# Shaping a minibinder against a TetR/AcrR regulator

The target is a TetR/AcrR family transcriptional regulator from Actinomycetes. Its site combines an extended stretch near the N terminus with a helical surface, where nonpolar patches lie among charged side chains.

Target sequence: MASSIPKSISADSAGNDEPANRRSRLKSDRRSQLLTAAERLFAQGGYPAVRLEDIGAAAGVSGPAIYRHFAGKEALLVELLVGISTRLLAGARAVEASGRSPQEVLDGLVDFHLDFALGEPDLIRIQDRDLAHLPAAAQRQVRSAQRQYVEVWVSVLCALRPGLAEADARLMAHAAFGLLNSTPHSVKPSGAKSAGPERSRAVLRAMTISALGAVGI

Starting design, a 71-residue minibinder: MRRRRYRVTLERNELTGFYRAVVRDEDGRQVGMILLDEEGRLLLSSRVSYDPEERTYSIFLDDDVVTVRLR

This is the structural model for those sequences.
């Protein structure tokens, strides 16, 4: 696929009154509908408790039709977790390559991680709870991508602080992830007084950057 | 029933060069997001599929689907 910088953008809600291209769009959409349903259901109930037929029902896809896209719920979990871990690493490396200074890279990594934490709260929950349910090869893929993601942060932190031990930088990175990943817990709509998503982003960004800067004193 | 209206804004992060397409509902609440690298490749998204022939992303919300076209 050729990539290009966007020049303009428009949005419409999908309707039931689009007959001409519906069949082709429905086939492509079915795969994504299954992944979307699986992500939500795995996050809500945990991987072992979710049945494949529940995923199909939530996606509006019949039992036999599910198997045209996925061999079973394990394949759905593999695609969700391998996919997100791979994309996170690729994004972190793109941030690393684009920054003009170690500080710009760090700020960009914080912004990128917040995009993940705010945009993918269900995947964070699935990763935290259900990684062990992956087949061994997929587990190794996810863990390898996660380690490499941490090492991008370690490299930047060490570049910012000559003399910082890698072990300390790794601890700082994991502490930063803990702070940044608190977003799903902080913005739940159950409380009347929780900050909105935009304010939560700003607060967590500022706290994280300040905390990381203070350690190197 | 009438179709819901959504608005999409495209923002570039000057630190990363990434593009963030944010989908908002009529109340201004963010309901979806597409993050693209500086070359326009998909990095992150909320529940999306991509149609390369139409150059269109379909963002799957809880009770609707929003079509986003990047030109």
């Amino acid at each position: 696929m050729a990539s290009s910088i966007p020049k303009s953008i428009s949005a419409d809600s999908a309707g039931n009154d689009e007959p001409a291209n519906r069949r082709s769009r429905l086939k492509s959409d079915r795969r994504s509908q299954l992944l979307t349903a699986a992500e939500r259901l795995f996050a809500q109930g945990g991987y072992p408790a979710v049945r494949l037929e529940d995923i199909g029902a939530a996606a509006g896809v019949s039992g036999p039709a599910i198997y045209r896209h996925f061999a079973g719920k394990e394949a759905l979990l593999v695609e969700l977790l391998v996919g997100i871990s791979t994309r996170l690493l690729a994004g972190a490396r793109a941030v690393e390559a684009s920054g003009r200074s170690p500080q710009e890279v760090l700020d960009g990594l914080v912004d990128f991680h917040l995009d993940f934490a705010l945009g993918e709260p269900d995947l964070i929950r699935i990763q935290d709870r259900d990684l062990a349910h992956l087949p061994a090869a997929a587990q190794r893929q996810v863990r390898s991508a996660q380690r490499q993601y941490v090492e991008v942060w370690v490299s930047v932190l060490c570049a910012l602080r000559p003399g910082l031990a890698e072990a300390d930088a790794r601890l700082m990175a994991h502490a930063a992830f803990g702070l940044l990943n608190s977003t799903p817990h902080s913005v739940k709509p159950s409380g009347a007084k929780s900050a909105g998503p935009e304010r939560s982003r700003a607060v967590l960004r500022a706290m994280t950057i300040s905390a990381l800067g203070a350690v190197g004193i | 029933m009438r179709r819901r209206r959504y608005r999409v804004t495209l923002e570039r992060n000057e630190l990363t060069g990434f593009y963030r397409a944010v989908v908002r509902d009529e109340d201004g609440r963010q309901v979806g997001m597409i993050l693209l690298d500086e070359e326009g490749r998909l990095l992150l998204s909320s529940r999306v599929s991509y149609d390369p022939e139409e150059r269109t992303y379909s963002i799957f919300l809880d009770d609707d689907v929003v079509t986003v076209r990047l030109r």

All structures here, and all verdicts on binding, are computed rather than measured. Each variant is built on and compared with the working design, the best so far. Target residues are labelled as such; all others belong to the binder.

## Around the target's N-terminal stretch

We begin with Leu70→Ala, and predicted binding holds. Leu70, in the binder's tail, rests against target Pro6 and Ile9, which alanine only grazes. That packing seems dispensable, but the working design keeps leucine.

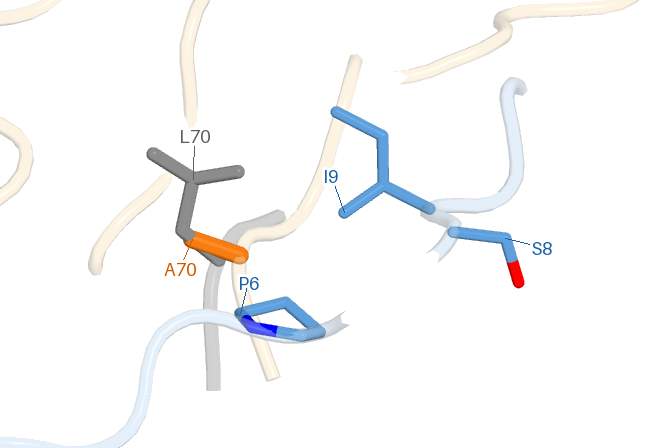
Leu70→Ala beside target Pro6, Ser8 and Ile9, with the old side chain gray, the new one orange and target residues blue. Only one of the repeated predictions is pictured each time, with dashes for its possible hydrogen bonds; some don't hold up in repeat predictions, and the text doesn't count them.

Gly17→Arg + Glu39→Arg is predicted to enhance affinity greatly. Arg17, in strand 2, brushes target Ser98, while loop residue Arg39 packs against target Ile5. Elsewhere, Leu43 reaches target Phe112, and Leu44 and Ser46 engage target Glu120. Added positive charge may suit this acid-rich site, though neither mutation is tested alone. Both enter the working design.

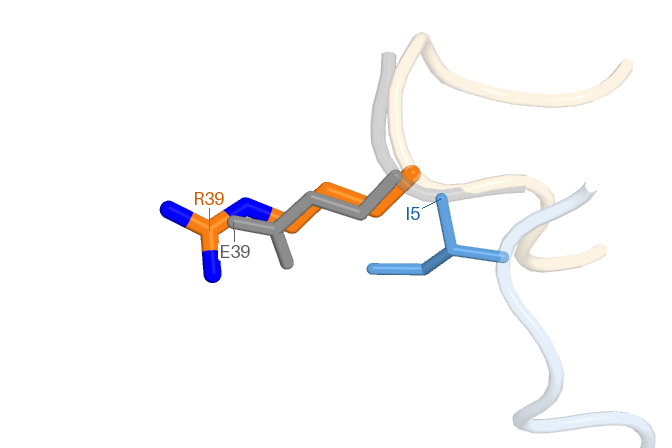
Glu39→Arg beside target Ile5.

## The loop before strand 6

For Thr56→Ser + Asp64→Gly, the prediction is a setback. Position 56, in strand 5, has no steady target contact either way. Gly64 gains a backbone hydrogen bond to target Asn16, but Arg47 loses its salt bridge with target Glu39.

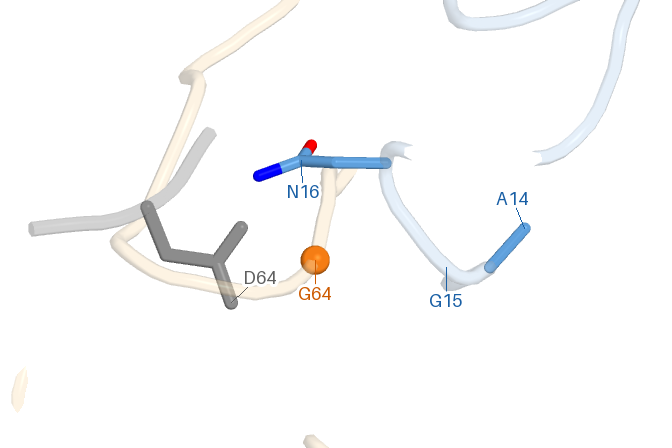
Asp64→Gly near target Ala14, Gly15 and Asn16, with the old binder laid onto the new pose.

With Asp64→Gly alone, estimated affinity is also lower than the working design's. Glycine only skims target Ala14 and Asn16, and both Ser46 and Arg47 lose bonds to target Glu39. Glycine's flexibility may unsettle how the binder sits.

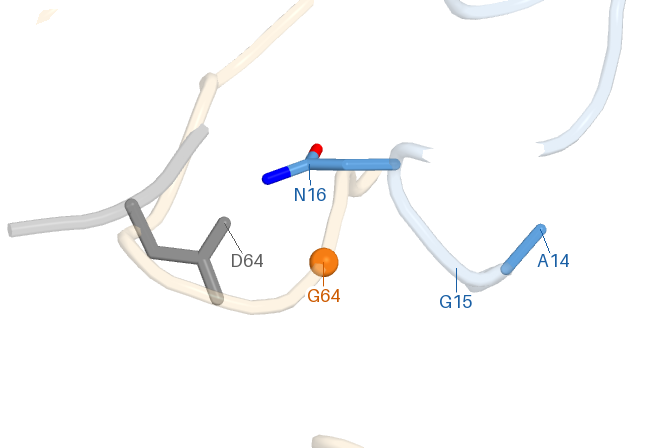
Asp64→Gly near target Ala14 and Asn16, with the old binder superimposed on the new pose.

## Strand 1 and its turn

Testing Leu15→Thr gives a large predicted loss in binding. Threonine still lies against target Glu104 and Asp107, yet nearby Phe18 loses its packing with target Gly91 and Phe112. Threonine branches close to the backbone, which may distort the turn that positions this ring.

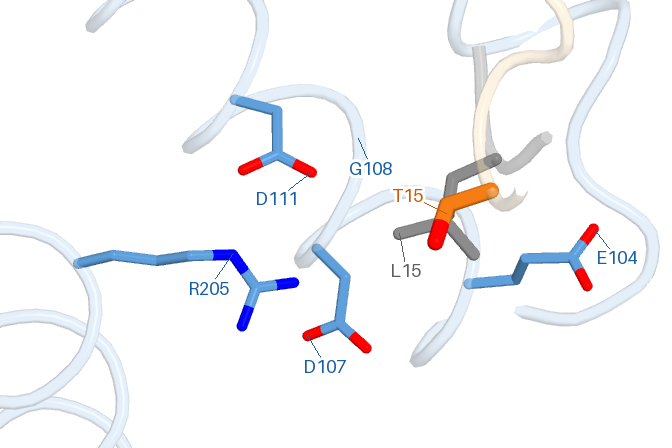
Leu15→Thr beside target Glu104, Asp107 and Gly108.

Next comes Leu10→Val + Leu15→Thr, and modelled binding worsens. In strand 1, the shorter Val10 keeps target Ile9 but loses target Ser10. Thr15 retains only target Glu104, and Phe18 sheds the same contacts as before.

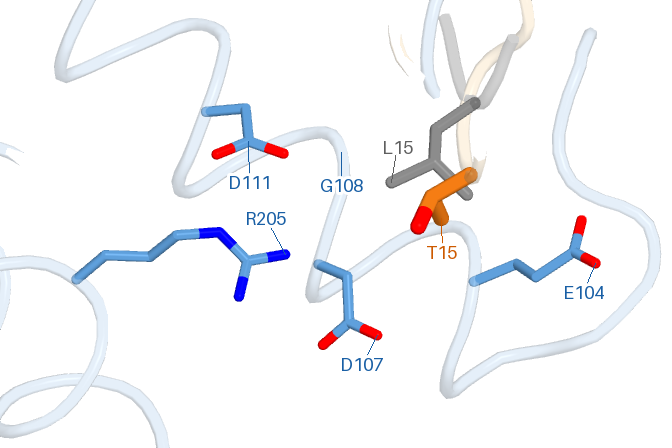
Leu15→Thr with target Glu104, Asp107 and Asp111.

## The loops between strands 3 and 4

Arg39→Glu + Leu43→Ile is predicted to preserve affinity. Restored Glu39 scarcely reaches target Ile5. Ile43 keeps the backbone hydrogen bond to target Arg87 and the packing with target Phe112, but loses target Gly91. This hints that Arg39 is not essential, although the working design stays unchanged.

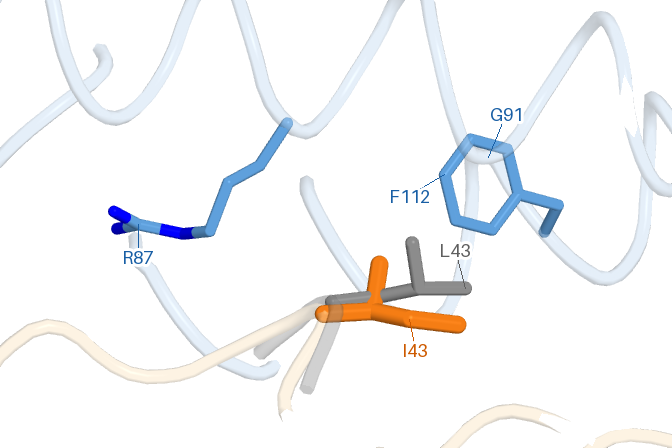
Leu43→Ile among target Arg87, Gly91 and Phe112.

The computed verdict on Ser45→Pro + Ser46→Asp is a setback. Both serines hydrogen-bond to target Glu120, and Ser46 also to target Glu39. Proline cannot donate such a bond, and Asp46 instead forms a salt bridge with target Arg87, apparently a poor exchange.

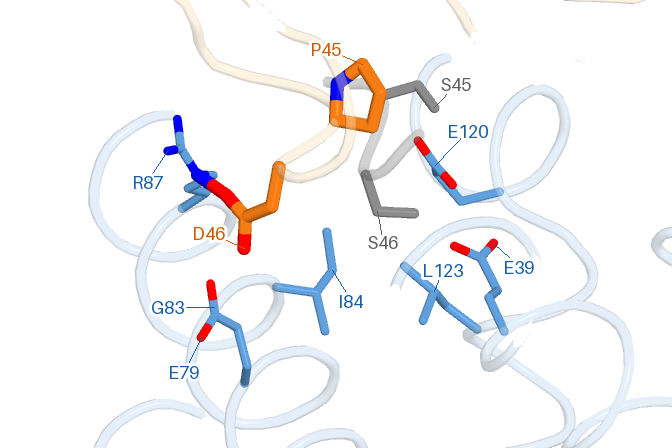
Ser45→Pro + Ser46→Asp with target Glu39, Arg87 and Glu120.

Affinity with Leu44→Phe + Tyr50→Phe is estimated to be far below the working design's. Phe44 keeps target Phe116 and Glu120 but loses target Asp115. In strand 4, Phe50 gives up target Ala2 and merely brushes target Asp29. This variant cannot separate the two effects.

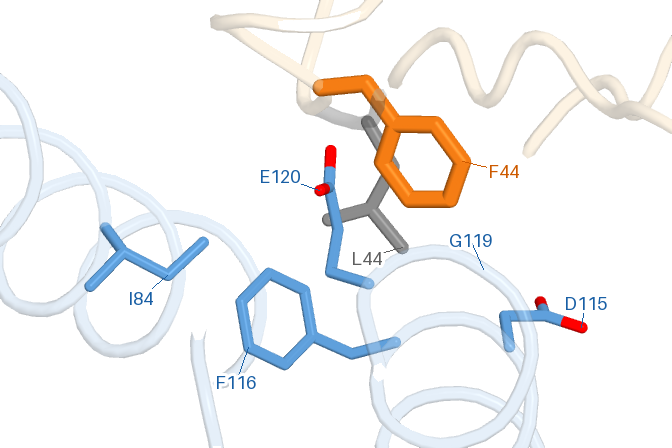
Leu44→Phe beside target Asp115, Phe116 and Glu120.

## Along the binder's strands

Examining Thr67→Arg reveals a predicted loss in binding. Threonine, in strand 6, makes only glancing contacts. Arginine adds backbone pairing with target Asp12 and a salt bridge with target Asp17, but presses against the like-charged target Arg25. Meanwhile, Arg47 loses its salt bridges with target Glu39 and Asp122, so the costs may outweigh the gains.

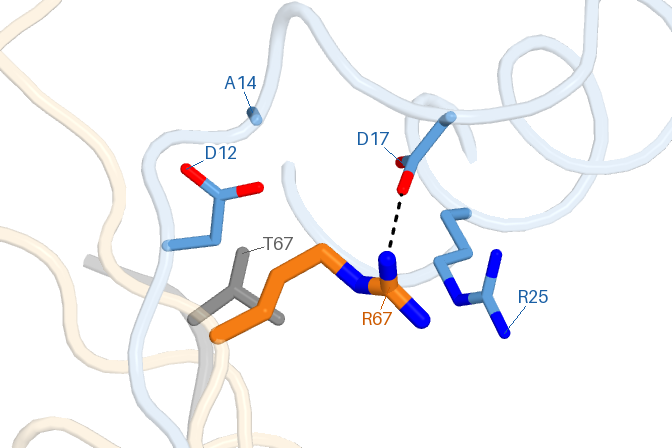
Thr67→Arg among target Asp12, Asp17 and Arg25.

We turn to Tyr50→Phe alone, and predicted binding worsens sharply. Removing the hydroxyl ends packing with target Ala2, while Leu44 and Ser46 lose contacts with target Glu120. The hydroxyl's role is unclear, but this mutation could account for the earlier pair's loss without Phe44.

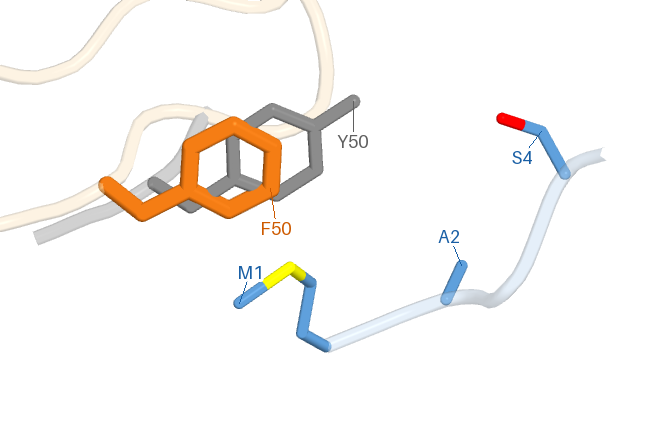
Tyr50→Phe near target Met1, Ala2 and Ser4.

Gly32→Ala is expected to reduce affinity. Neither residue, in strand 3, steadily touches the target, yet Leu43, Leu44 and Ser46 all lose contacts. The added methyl group may strain the binder's own fold.

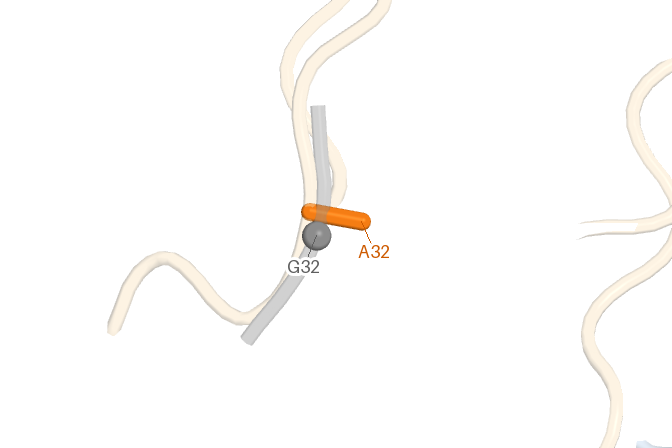
Gly32→Ala, with no target residue close enough to draw.

For Ile59→Val, the prediction is an improvement. This strand 5 position has no steady target contact before or after, and Arg20 loses a salt bridge with target Glu198, so the contacts do not explain the gain. Val59 joins the working design.

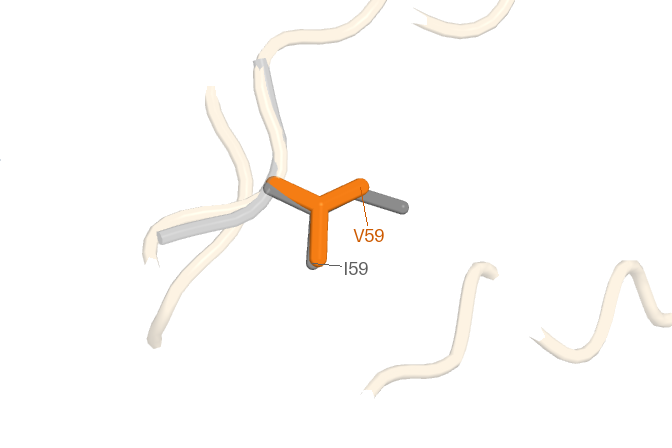
Ile59→Val, with no target residue near enough to show.

## Facing target Phe112 and Asp115

Estimated affinity for Arg17→Asn + Leu35→Phe is far lower than the working design's. Beforehand, Arg17 lies near target Arg100, and Leu35, in strand 3, nestles against target Phe112 and Asp115. The variant cannot be placed reliably on the target, so crowding by the larger ring is only a guess.

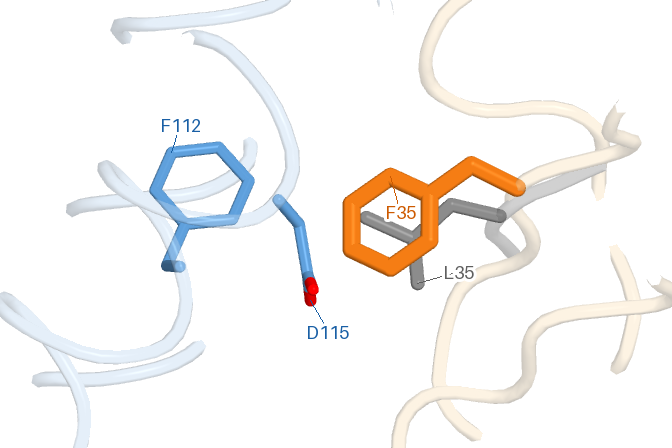
Leu35→Phe beside target Phe112 and Asp115.

Testing Arg20→Ala + Met33→His gives a large computed loss in binding. Arg20, in strand 2, forms a salt bridge with target Asp115, which Met33 also contacts from strand 3. Alanine cannot supply that charge, but the new binding geometry is uncertain, and either mutation could be responsible.

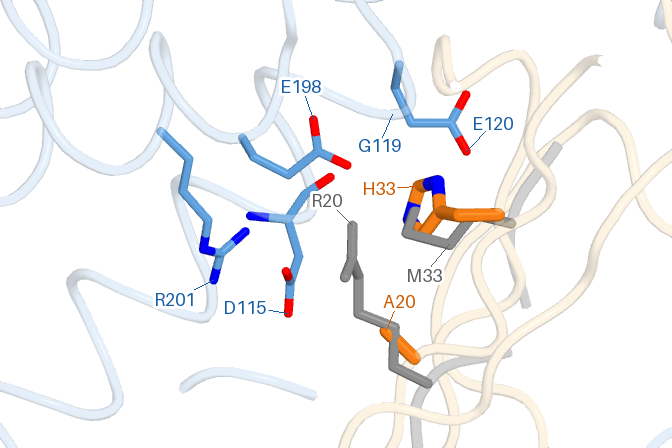
Arg20→Ala + Met33→His with target Asp115, Glu198 and Arg201.

Next is Leu44→Val, and modelled binding worsens greatly. The shorter side chain retains target Glu120 but loses target Asp115 and Phe116. This loop position appears to need reach as well as nonpolar character.

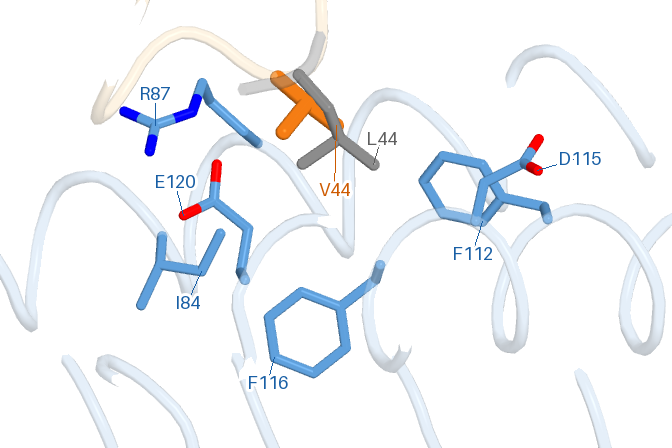
Leu44→Val near target Asp115, Phe116 and Glu120.

## The binder's tail and turns

Val66→Tyr + Arg71→Trp is predicted to reduce affinity greatly. Tyr66, in strand 6, packs against target Asp12 and Ser13, where valine made only light contact. At the tail, Trp71 loses the backbone hydrogen bond to target Lys7, and Arg47 also parts from target Glu39. Added bulk seems not to replace these polar links.

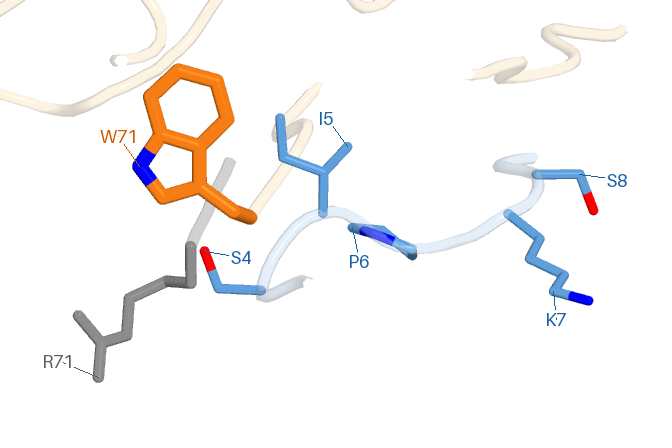
Arg71→Trp beside target Ile5, Pro6 and Lys7.

The computed verdict on Leu15→Thr + Asp64→Gly is a major setback. Thr15 keeps target Glu104 and Asp107, but Phe18 again loses target Gly91 and Phe112. Gly64 forfeits aspartate's hydrogen bond to the backbone of target Ala14.

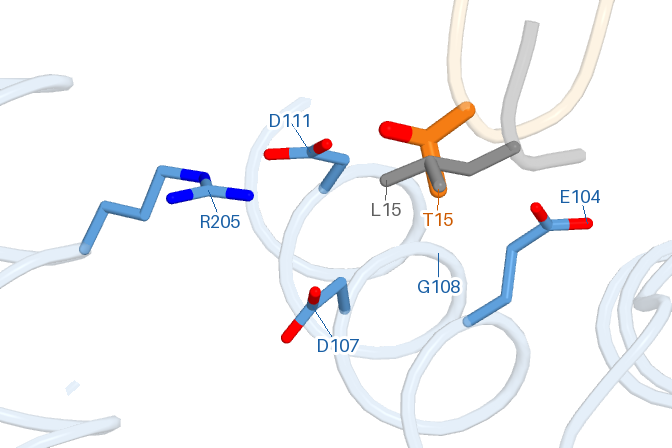
Leu15→Thr near target Glu104, Asp107 and Arg205.

## What the target wants from a binder

The best design carries Gly17→Arg + Glu39→Arg + Ile59→Val. It is predicted to bind far better than the start, and its interface is modelled with confidence.

Final sequence: MRRRRYRVTLERNELTRFYRAVVRDEDGRQVGMILLDERGRLLLSSRVSYDPEERTYSVFLDDDVVTVRLR

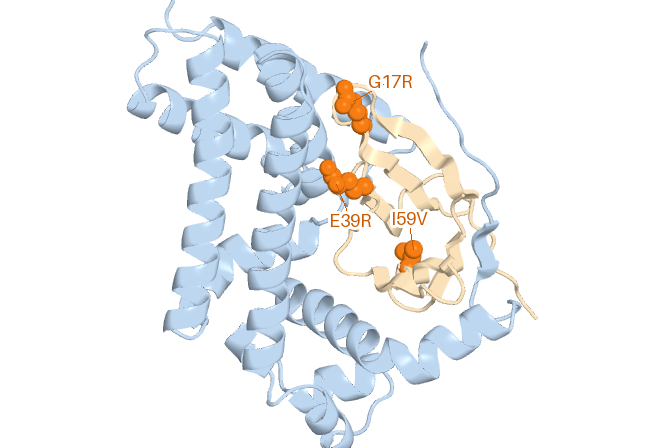
The final complex, with the target pale blue, the binder pale orange and side chains that differ from the start as orange spheres.

The predictions favor well-fitted nonpolar side chains on the target's helices: Leu15 in the turn, Phe18 against target Gly91, Ala94, Val95 and Phe112, Leu35 on target Phe112, and Leu44 reaching target Asp115 and Phe116.

They also favor hydrogen-bond donors and positive charges opposite the target's acids: Arg20 at target Asp115, Ser46 at target Glu39 and Glu120, and Arg47 at target Glu39 and Asp122. Val65, Thr67 and Arg71 hold the target's N-terminal stretch through backbone hydrogen bonds. Several of these roles rest on modelled contacts or paired mutations only.

The predictions support keeping Tyr50 and Val59, though the reasons are unclear, and they tolerate alanine at position 70. They argue against threonine at 15, valine at 44, arginine at 67, and either replacing Gly32 with alanine or introducing glycine at 64. A new local contact is best weighed against what the rest of the interface gives up.